An asparagine sits on an exposed strand of this DUF4252 domain-containing protein, with lysines around it and a pair of phenylalanines just along the chain. That mixed surface is the site for an 86-residue helical minibinder.

Target sequence: MKRIATIFFCFFVLSSFAQKENFKTFYQSNKDRAEVSLNIPSFFANMFISDEDTDEFGVFLKKSKNYKIMVFNNNMASVQKDFKKFARRNNLKTLVRVKDGKERVTVYFRKTKDRIKEIIVNVHDKSDEMVLLGIKTNLTMDELSAMVEASTKNGSVAVN

Starting binder: SFPAEYRRSFRRALDSGDLEAALEEMRVMFRVMAEMYREGELDDNEEDLFDQMRIVYRADLPDEELVRGFAQALDDYEEELEEEEE

Co-folded model of the target and the binder:
Amino acid sequence: MKRIATIFFCFFVLSSFAQKENFKTFYQSNKDRAEVSLNIPSFFANMFISDEDTDEFGVFLKKSKNYKIMVFNNNMASVQKDFKKFARRNNLKTLVRVKDGKERVTVYFRKTKDRIKEIIVNVHDKSDEMVLLGIKTNLTMDELSAMVEASTKNGSVAVN
Amino acid sequence: SFPAEYRRSFRRALDSGDLEAALEEMRVMFRVMAEMYREGELDDNEEDLFDQMRIVYRADLPDEELVRGFAQALDDYEEELEEEEE
Repeated sequence: MKRIATIFFCFFVLSSFAQKENFKTFYQSNKDRAEVSLNIPSFFANMFISDEDTDEFGVFLKKSKNYKIMVFNNNMASVQKDFKKFARRNNLKTLVRVKDGKERVTVYFRKTKDRIKEIIVNVHDKSDEMVLLGIKTNLTMDELSAMVEASTKNGSVAVN
Repeated sequence: SFPAEYRRSFRRALDSGDLEAALEEMRVMFRVMAEMYREGELDDNEEDLFDQMRIVYRADLPDEELVRGFAQALDDYEEELEEEEE
């Protein structure tokens, strides 16, 4: 009986690891570890966007469906380790990696077919806080590239 | 799993243009989801939907905006389910 239960448990665990996960799953599993967790519906995000916003940032904001924010002020090394495993396991691609003294910012994206479905921003200050921001979106690669290019011109995003 | 009939009832009330009926169906739907959340009966997609509904519900919005916020959250949830099936 105990050996059969152990076999079922191992099979169940292996099946769980075979499934691809998006940031929603990481958020639900980790939000209780965060000092702050917010799951912002598109309704609120869209309240602040003008219909006349047609630049690269306006396109991005209009195509963003949901924002999930977690701020951690303890267990940050453990959370960062778990997030890096999640990113690797789910084949998240790195768009930008920036180091500025104490602060490290890494931007990941998930591409499905020809669409960027998810952007994840990992901000880590080694002495203070860790922030994870997940953005559900539906961008083309060209739209994402245009936003990055515009940010570089405006000095909002440091180029690797 | 959260019964789809609650979502359909809310959408019927919303489509009728009767704001008071839509508010009532919204409250019923929210109460059922809250109970299922407490009992651990929601899956990840349903829990994500409930998280977003809670933010809308607690935001002290005028009634028409409150109902629209719930409708938008349902639209996003249904779109996510469709994407996962593909």

The asparagine is the target's N39, and the binder approaches its surroundings mainly with helices 3 and 4. Each trial adds mutations to the baseline, the best design so far. All structures and outcomes here are computed predictions about the interface, not measurements.

## Trial 1: Positions 44 and 57

What does D44L + Y57A do in helix 3?

Prediction: The pair is computed to be favorable and becomes the baseline. The binder's D44 only grazes target K24, T25 and Q28, whereas leucine rests against all three, probably using their nonpolar portions. Position 57 has no stable contact either way, though its mutation may still contribute.

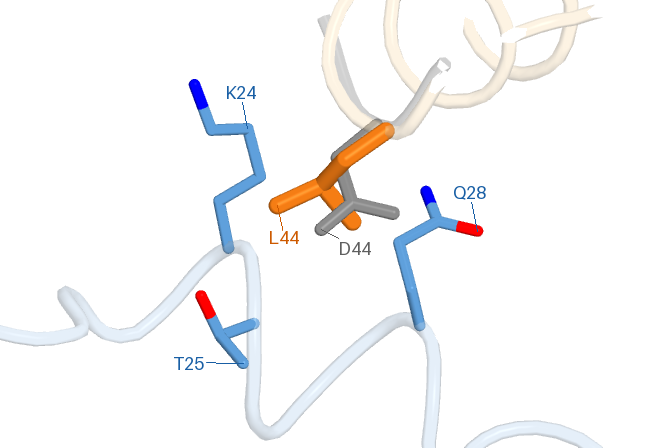
D44L beside target K24, T25 and Q28, with the old side chain gray, the new one orange and target residues blue. Throughout, dashed lines are the polar contacts of just the one model drawn; the discussion ignores those that don't recur across predictions.

## Trial 2: Positions 55 and 80

How does I55V + E80Y fare, shrinking one side chain and enlarging another?

Prediction: It comes out behind. Valine in helix 3 still touches target F44. In helix 4, tyrosine trades a hydrogen bond to target N22 and salt bridges to K24 and K136 for simple packing, and binder E83 loses its bridges too. These lysines likely prefer an acidic partner.

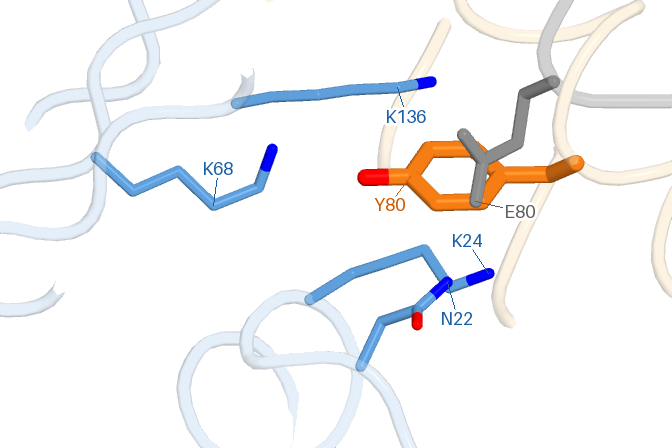
E80Y among target N22, K24, K68 and K136.

## Trial 3: Positions 52, 68, 79 and 80

What follows from Q52N + R68V + E79F + E80M?

Prediction: The set is strongly unfavorable, with no reliable placement on the target. It shortens the binder's link to target N39, P41 and N66, alters a contact with F43, and removes acids facing K24, K65 and K136. Lost charge pairing is plausible, but no single mutation can be blamed.

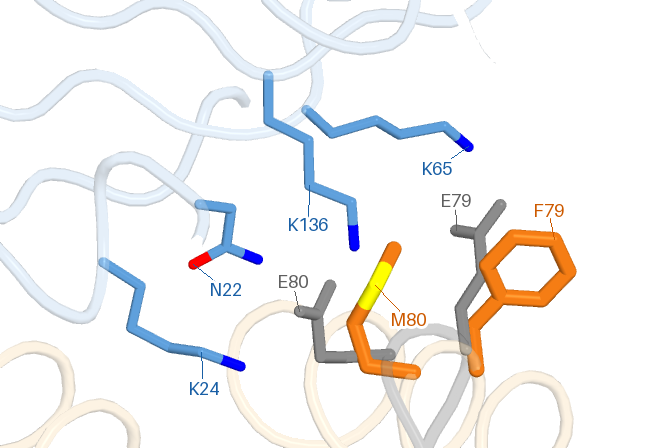
E80M and E79F laid onto the baseline's pose, near target N22, K24, K65 and K136.

## Trial 4: Positions 47, 51, 68 and 72

How does the target receive E47L + D51S + R68M + Q72L?

Prediction: This variant falls behind. The leucines preserve contacts with target Q28 and F43, while methionine hardly reaches F43. Serine in helix 3 gains a hydrogen bond to target N39 but gives up the bond to Q28 and the salt bridge to K31, possibly a poor exchange.

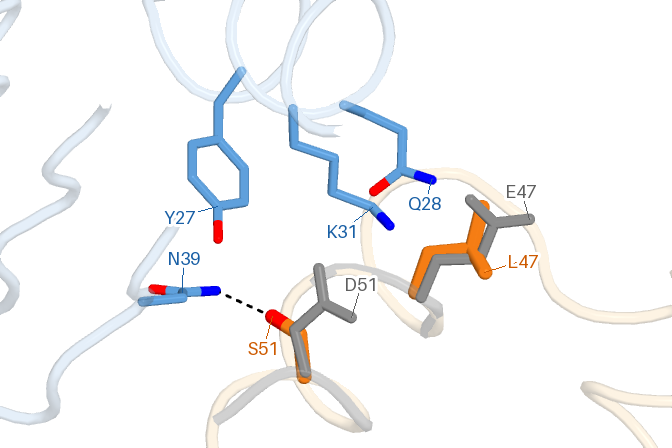
D51S and E47L with target Y27, Q28, K31 and N39.

## Trial 5: Positions 45 and 72

What happens with N45D + Q72I, in helices 3 and 4?

Prediction: The result is unfavorable. Aspartate turns a hydrogen bond with target K24 into a salt bridge, and isoleucine stays against F43. Binder E83 loses its bridge to target K136, but the contacts offer no clear explanation.

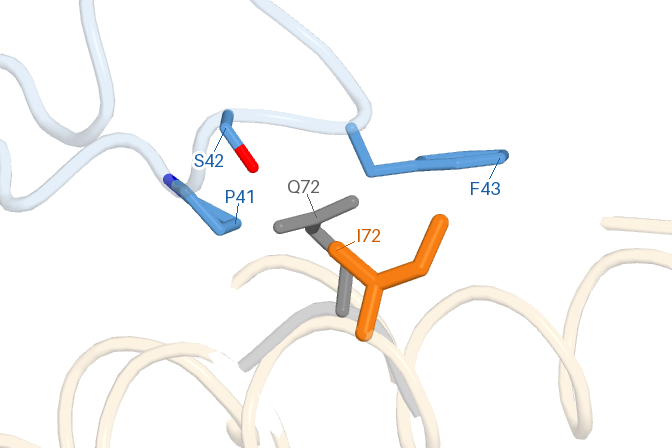
Q72I near target P41, S42 and F43.

## Trial 6: Positions 51 and 79

Where does D51N + E79M leave the design?

Prediction: It comes out far behind, without a dependable bound arrangement. The original acids pair with target K31 and K65 from separate helices, so neutralizing both may remove two points of attachment at once.

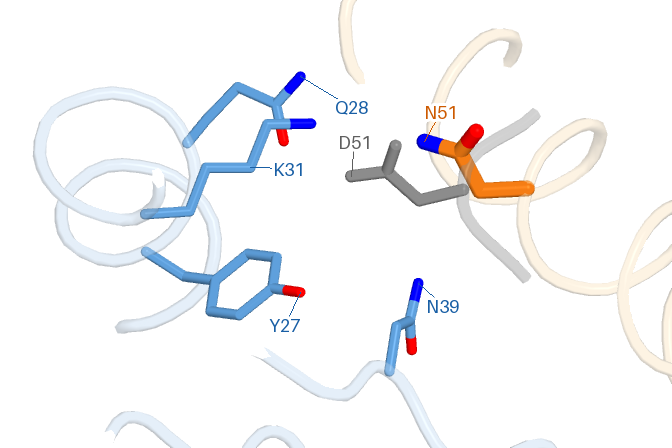
D51N beside target Y27, Q28, K31 and N39.

## Trial 7: Positions 30, 44, 45 and 68

What is the effect of F30Y + L44E + N45D + R68E?

Prediction: It is computed to be damaging. Binder E44 hydrogen-bonds to target T25 but lacks leucine's packing against K24 and Q28. D45 pairs with target K24, E68 leaves target F43, and position 30 in helix 2 stays off the interface. Extra negative charge alone seems insufficient, even among so many lysines.

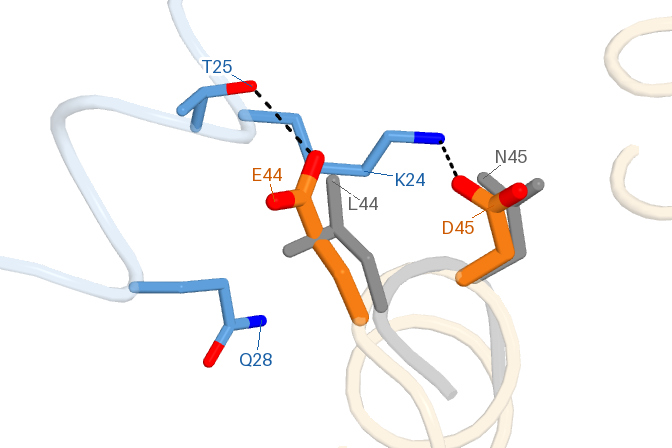
L44E and N45D with target K24, T25 and Q28.

## Trial 8: Positions 68 and 79

How does helix 4 take R68K + E79V?

Prediction: The pair is tolerated, finishing about level, and the baseline stays. The new lysine only brushes target F43, and valine gives up the salt bridge to target K65. That bridge therefore looks dispensable here.

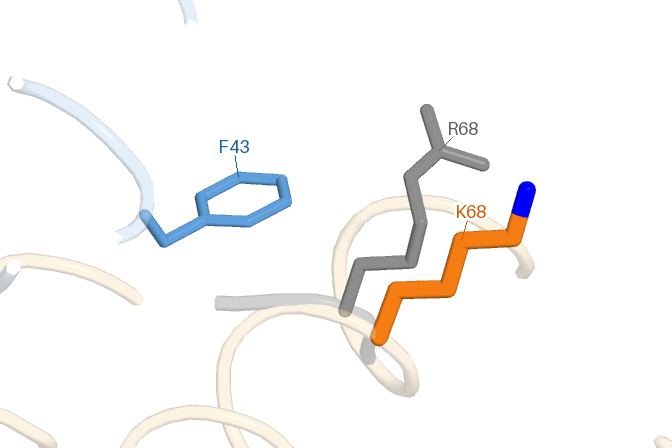
Binder R68K next to target F43.

## Trial 9: Positions 61 and 79

What about L61I + E79W, in a loop and helix 4?

Prediction: The combination is highly damaging, and its position on the target is uncertain. In the baseline, L61 touches target F44 and E79 pairs with K65. Since valine is tolerated at 79, tryptophan's bulk or the reshaped loop side chain is a likelier cause than lost charge alone.

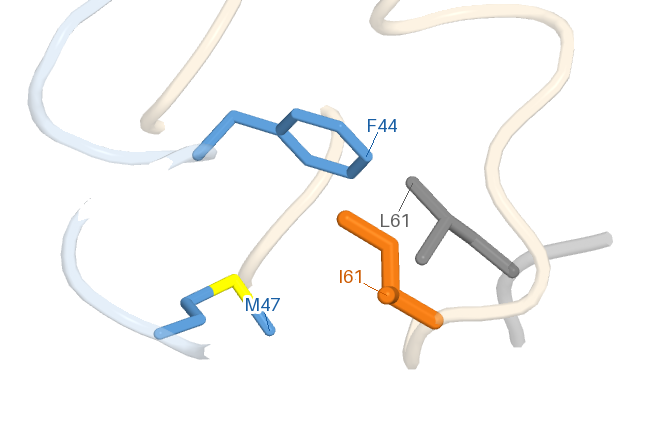
L61I near target F44 and M47.

## Trial 10: Positions 48 and 84

Does D48Q + E84D shift the balance?

Prediction: The design drops far behind. Binder D48, in helix 3, lies against target K24, hydrogen-bonds to N39 and forms a salt bridge with K68. Glutamine manages only a hydrogen bond to K68. The shorter acid at 84 still pairs with target K24, so suspicion falls on position 48.

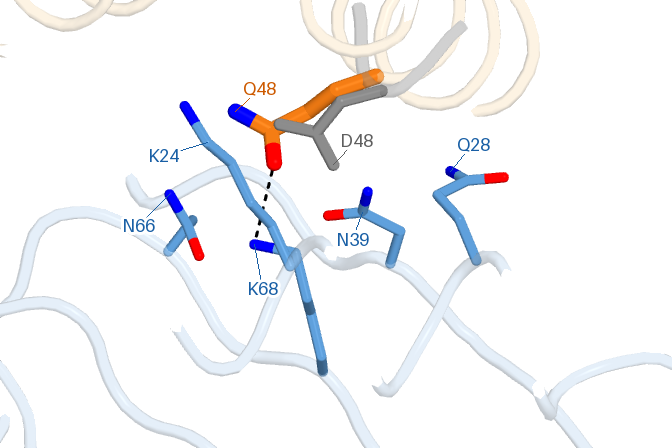
D48Q among target K24, Q28, N39, N66 and K68.

## Trial 11: Positions 47 and 51

What comes of E47Q + D51E, a turn apart in helix 3?

Prediction: The pair comes out ahead and is carried forward. Binder E51 keeps the links to target Q28 and K31 and adds a hydrogen bond to N39, plausibly through its longer reach. Q47 eases away from target Q28. Target K31 also gains a hydrogen bond from binder Y37 and no longer sits close to the like-charged R54.

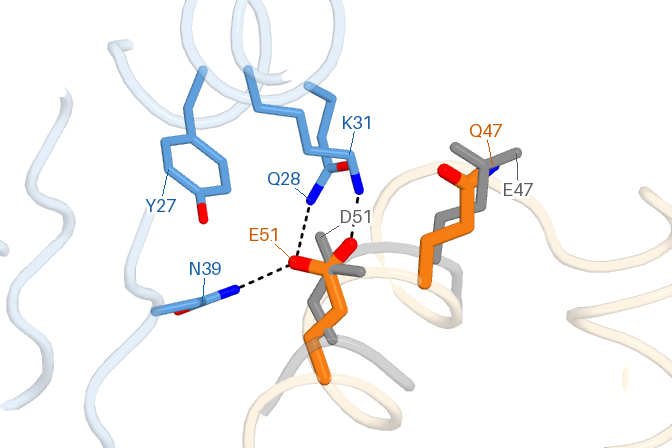
D51E and E47Q beside target Y27, Q28, K31 and N39.

## Trial 12: Positions 45 and 48

What if N45Q + D48E lengthens two helix 3 side chains by a carbon each?

Prediction: The change is strongly unfavorable. Glutamine loses the hydrogen bond to target K24. Glutamate still engages target N39 and K68 but no longer rests on K24, which also loses its bridge to binder E84. Charge is unchanged, suggesting that length matters here.

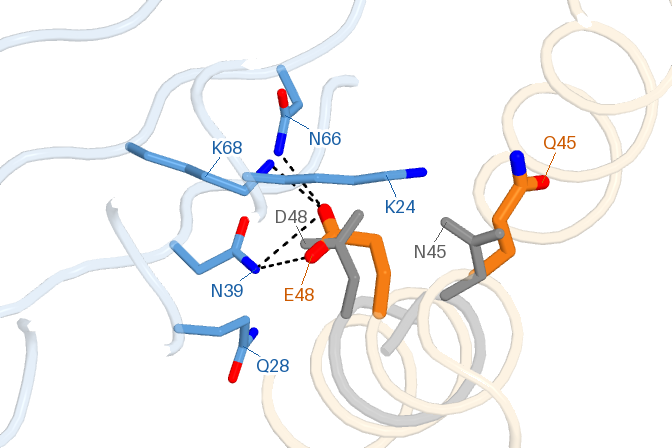
D48E and N45Q with target K24, N39 and K68.

## Trial 13: Positions 56 and 76

How does V56A + D76P compare with the baseline?

Prediction: It lands far behind. Alanine touches target F43, and proline replaces a hydrogen bond to S42 with packing against K65 and K136. Binder E83 and E84 lose bridges to target K136 and K24, respectively. Proline lacks a backbone NH and may distort helix 4.

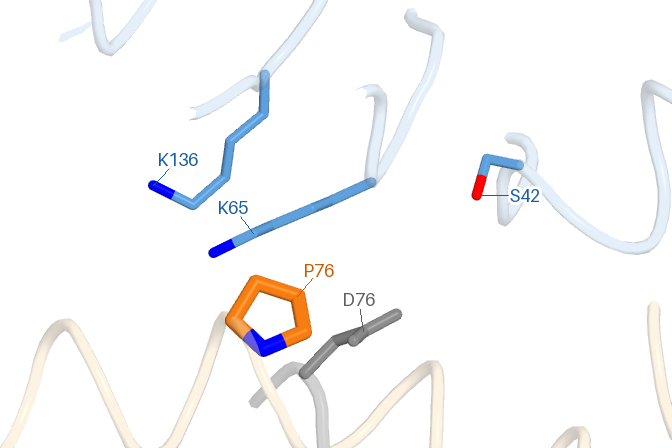
D76P near target S42, K65 and K136.

## Trial 14: Positions 44 and 80

What does L44Y + E80A bring?

Prediction: These mutations are very damaging together. Tyrosine shifts from target K24 toward Q28 and hydrogen-bonds to S29, while alanine scarcely reaches K24 or K136. Target K24 loses its salt bridges to both binder positions 80 and 84, which probably outweighs the new bond.

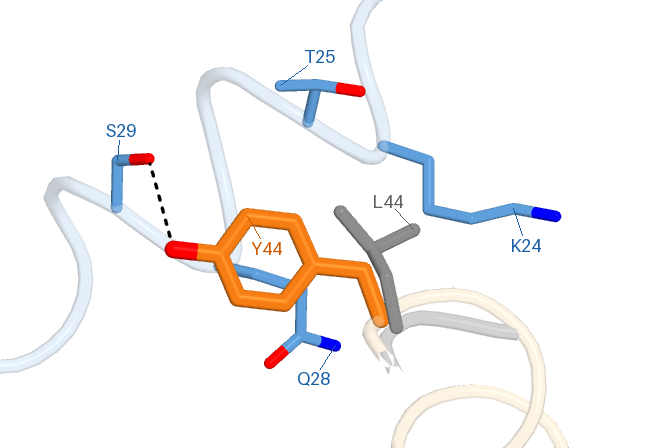
L44Y beside target K24, T25, Q28 and S29.

## Trial 15: Positions 44, 55, 65 and 73

How does L44I + I55W + E65Q + A73V play out across helices 3 and 4?

Prediction: The set is advantageous and becomes the baseline. Tryptophan spreads over target I40, P41 and F44 and hydrogen-bonds to the backbone of N39. Its broad ring and NH seem suited to a nonpolar patch beside a strand.

The credit may be shared, since binder V73 newly meets target P41 and I44 lies against T25 and Q28. Binder Q65 remains peripheral, and D76 exchanges its bond to target S42 for contact with K65.

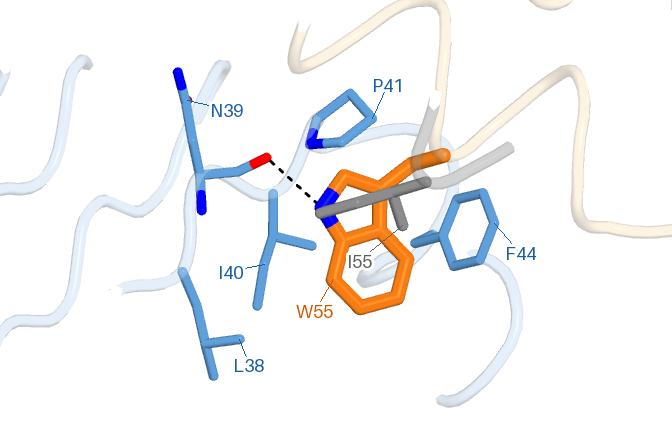
I55W with target L38, N39, I40, P41 and F44.

## Trial 16: Positions 45, 52, 56 and 86

What results from N45E + Q52W + V56F + E86W?

Prediction: The set is roughly neutral and is not kept. Binder E45 pairs with target K24, W52 covers N39, P41 and N66 as glutamine does, and F56 reaches F43 and F44. At the binder's tail, W86 forfeits a salt bridge to target K113. Gains and losses may cancel.

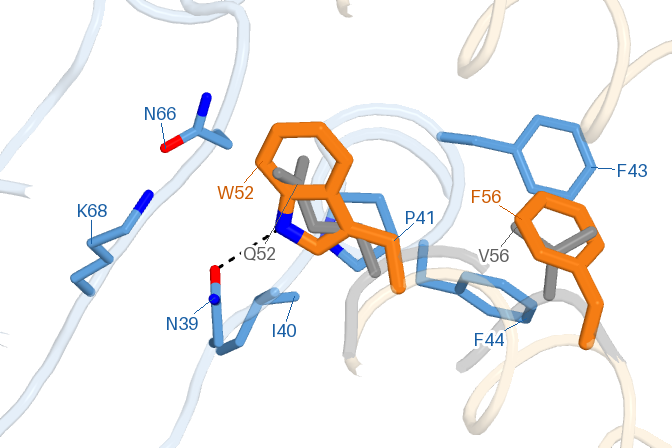
Q52W and V56F near target N39, P41, F43, F44 and N66.

## Trial 17: Positions 44, 48, 61 and 86

Where does I44T + D48H + L61F + E86W land?

Prediction: It comes out far behind. Histidine keeps the hydrogen bond to target N39 but loses the salt bridge to K68, a likely cost. Threonine lets go of target T25, phenylalanine shifts from F43 to F44, and tryptophan drops the bridge to K113.

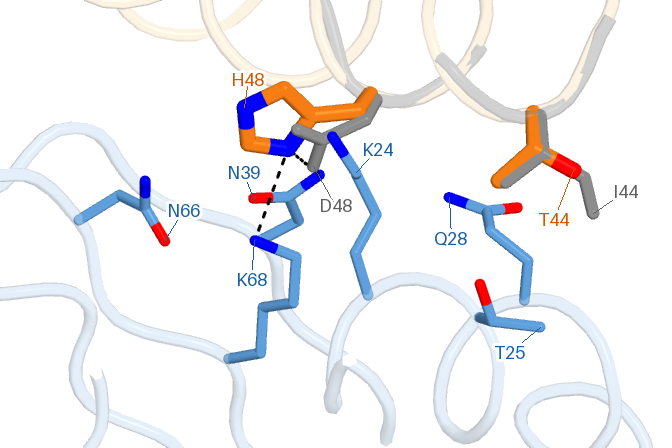
D48H and I44T among target K24, T25, Q28, N39 and K68.

## The resulting design

The best design is that of trial 15, which comes out far ahead of the start in the prediction. It carries D44I + E47Q + D51E + I55W + Y57A + E65Q + A73V.

Final binder: SFPAEYRRSFRRALDSGDLEAALEEMRVMFRVMAEMYREGELDINEQDLFEQMRWVARADLPDEQLVRGFAQVLDDYEEELEEEEE

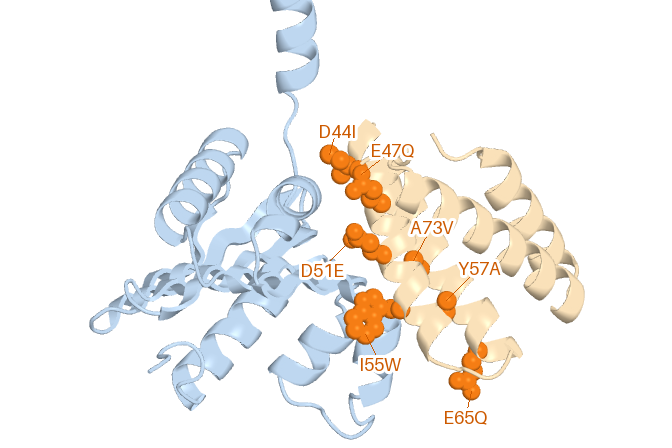
The final complex, with the target pale blue, the binder pale orange and side chains that differ from the start as orange spheres.

## What this target wants

The predictions favor well-placed acids around a nonpolar patch, though every trial combines mutations, so single-position preferences are inferences. On binder helix 3, they favor a short aspartate at 48 for target N39 and K68, and a longer glutamate at 51 for Q28, K31 and N39. The amides of binder N45 and Q52 add hydrogen bonds to target K24 and N66. On helix 4, glutamates at 80, 83 and 84 serve target K24, K117 and K136.

For packing, the favored choices are leucine or isoleucine at binder position 44, beside target T25, and tryptophan at 55 with valine at 73, around target I40, P41 and F44. Binder A59 and L61 extend that cover across target F43, F44 and M47.

The predictions argue against replacing binder D48, neutralizing 51 or 80, or putting proline within helix 4. Position 79 appears able to give up its charge for valine, but every variant with a larger nonpolar residue there comes out far behind.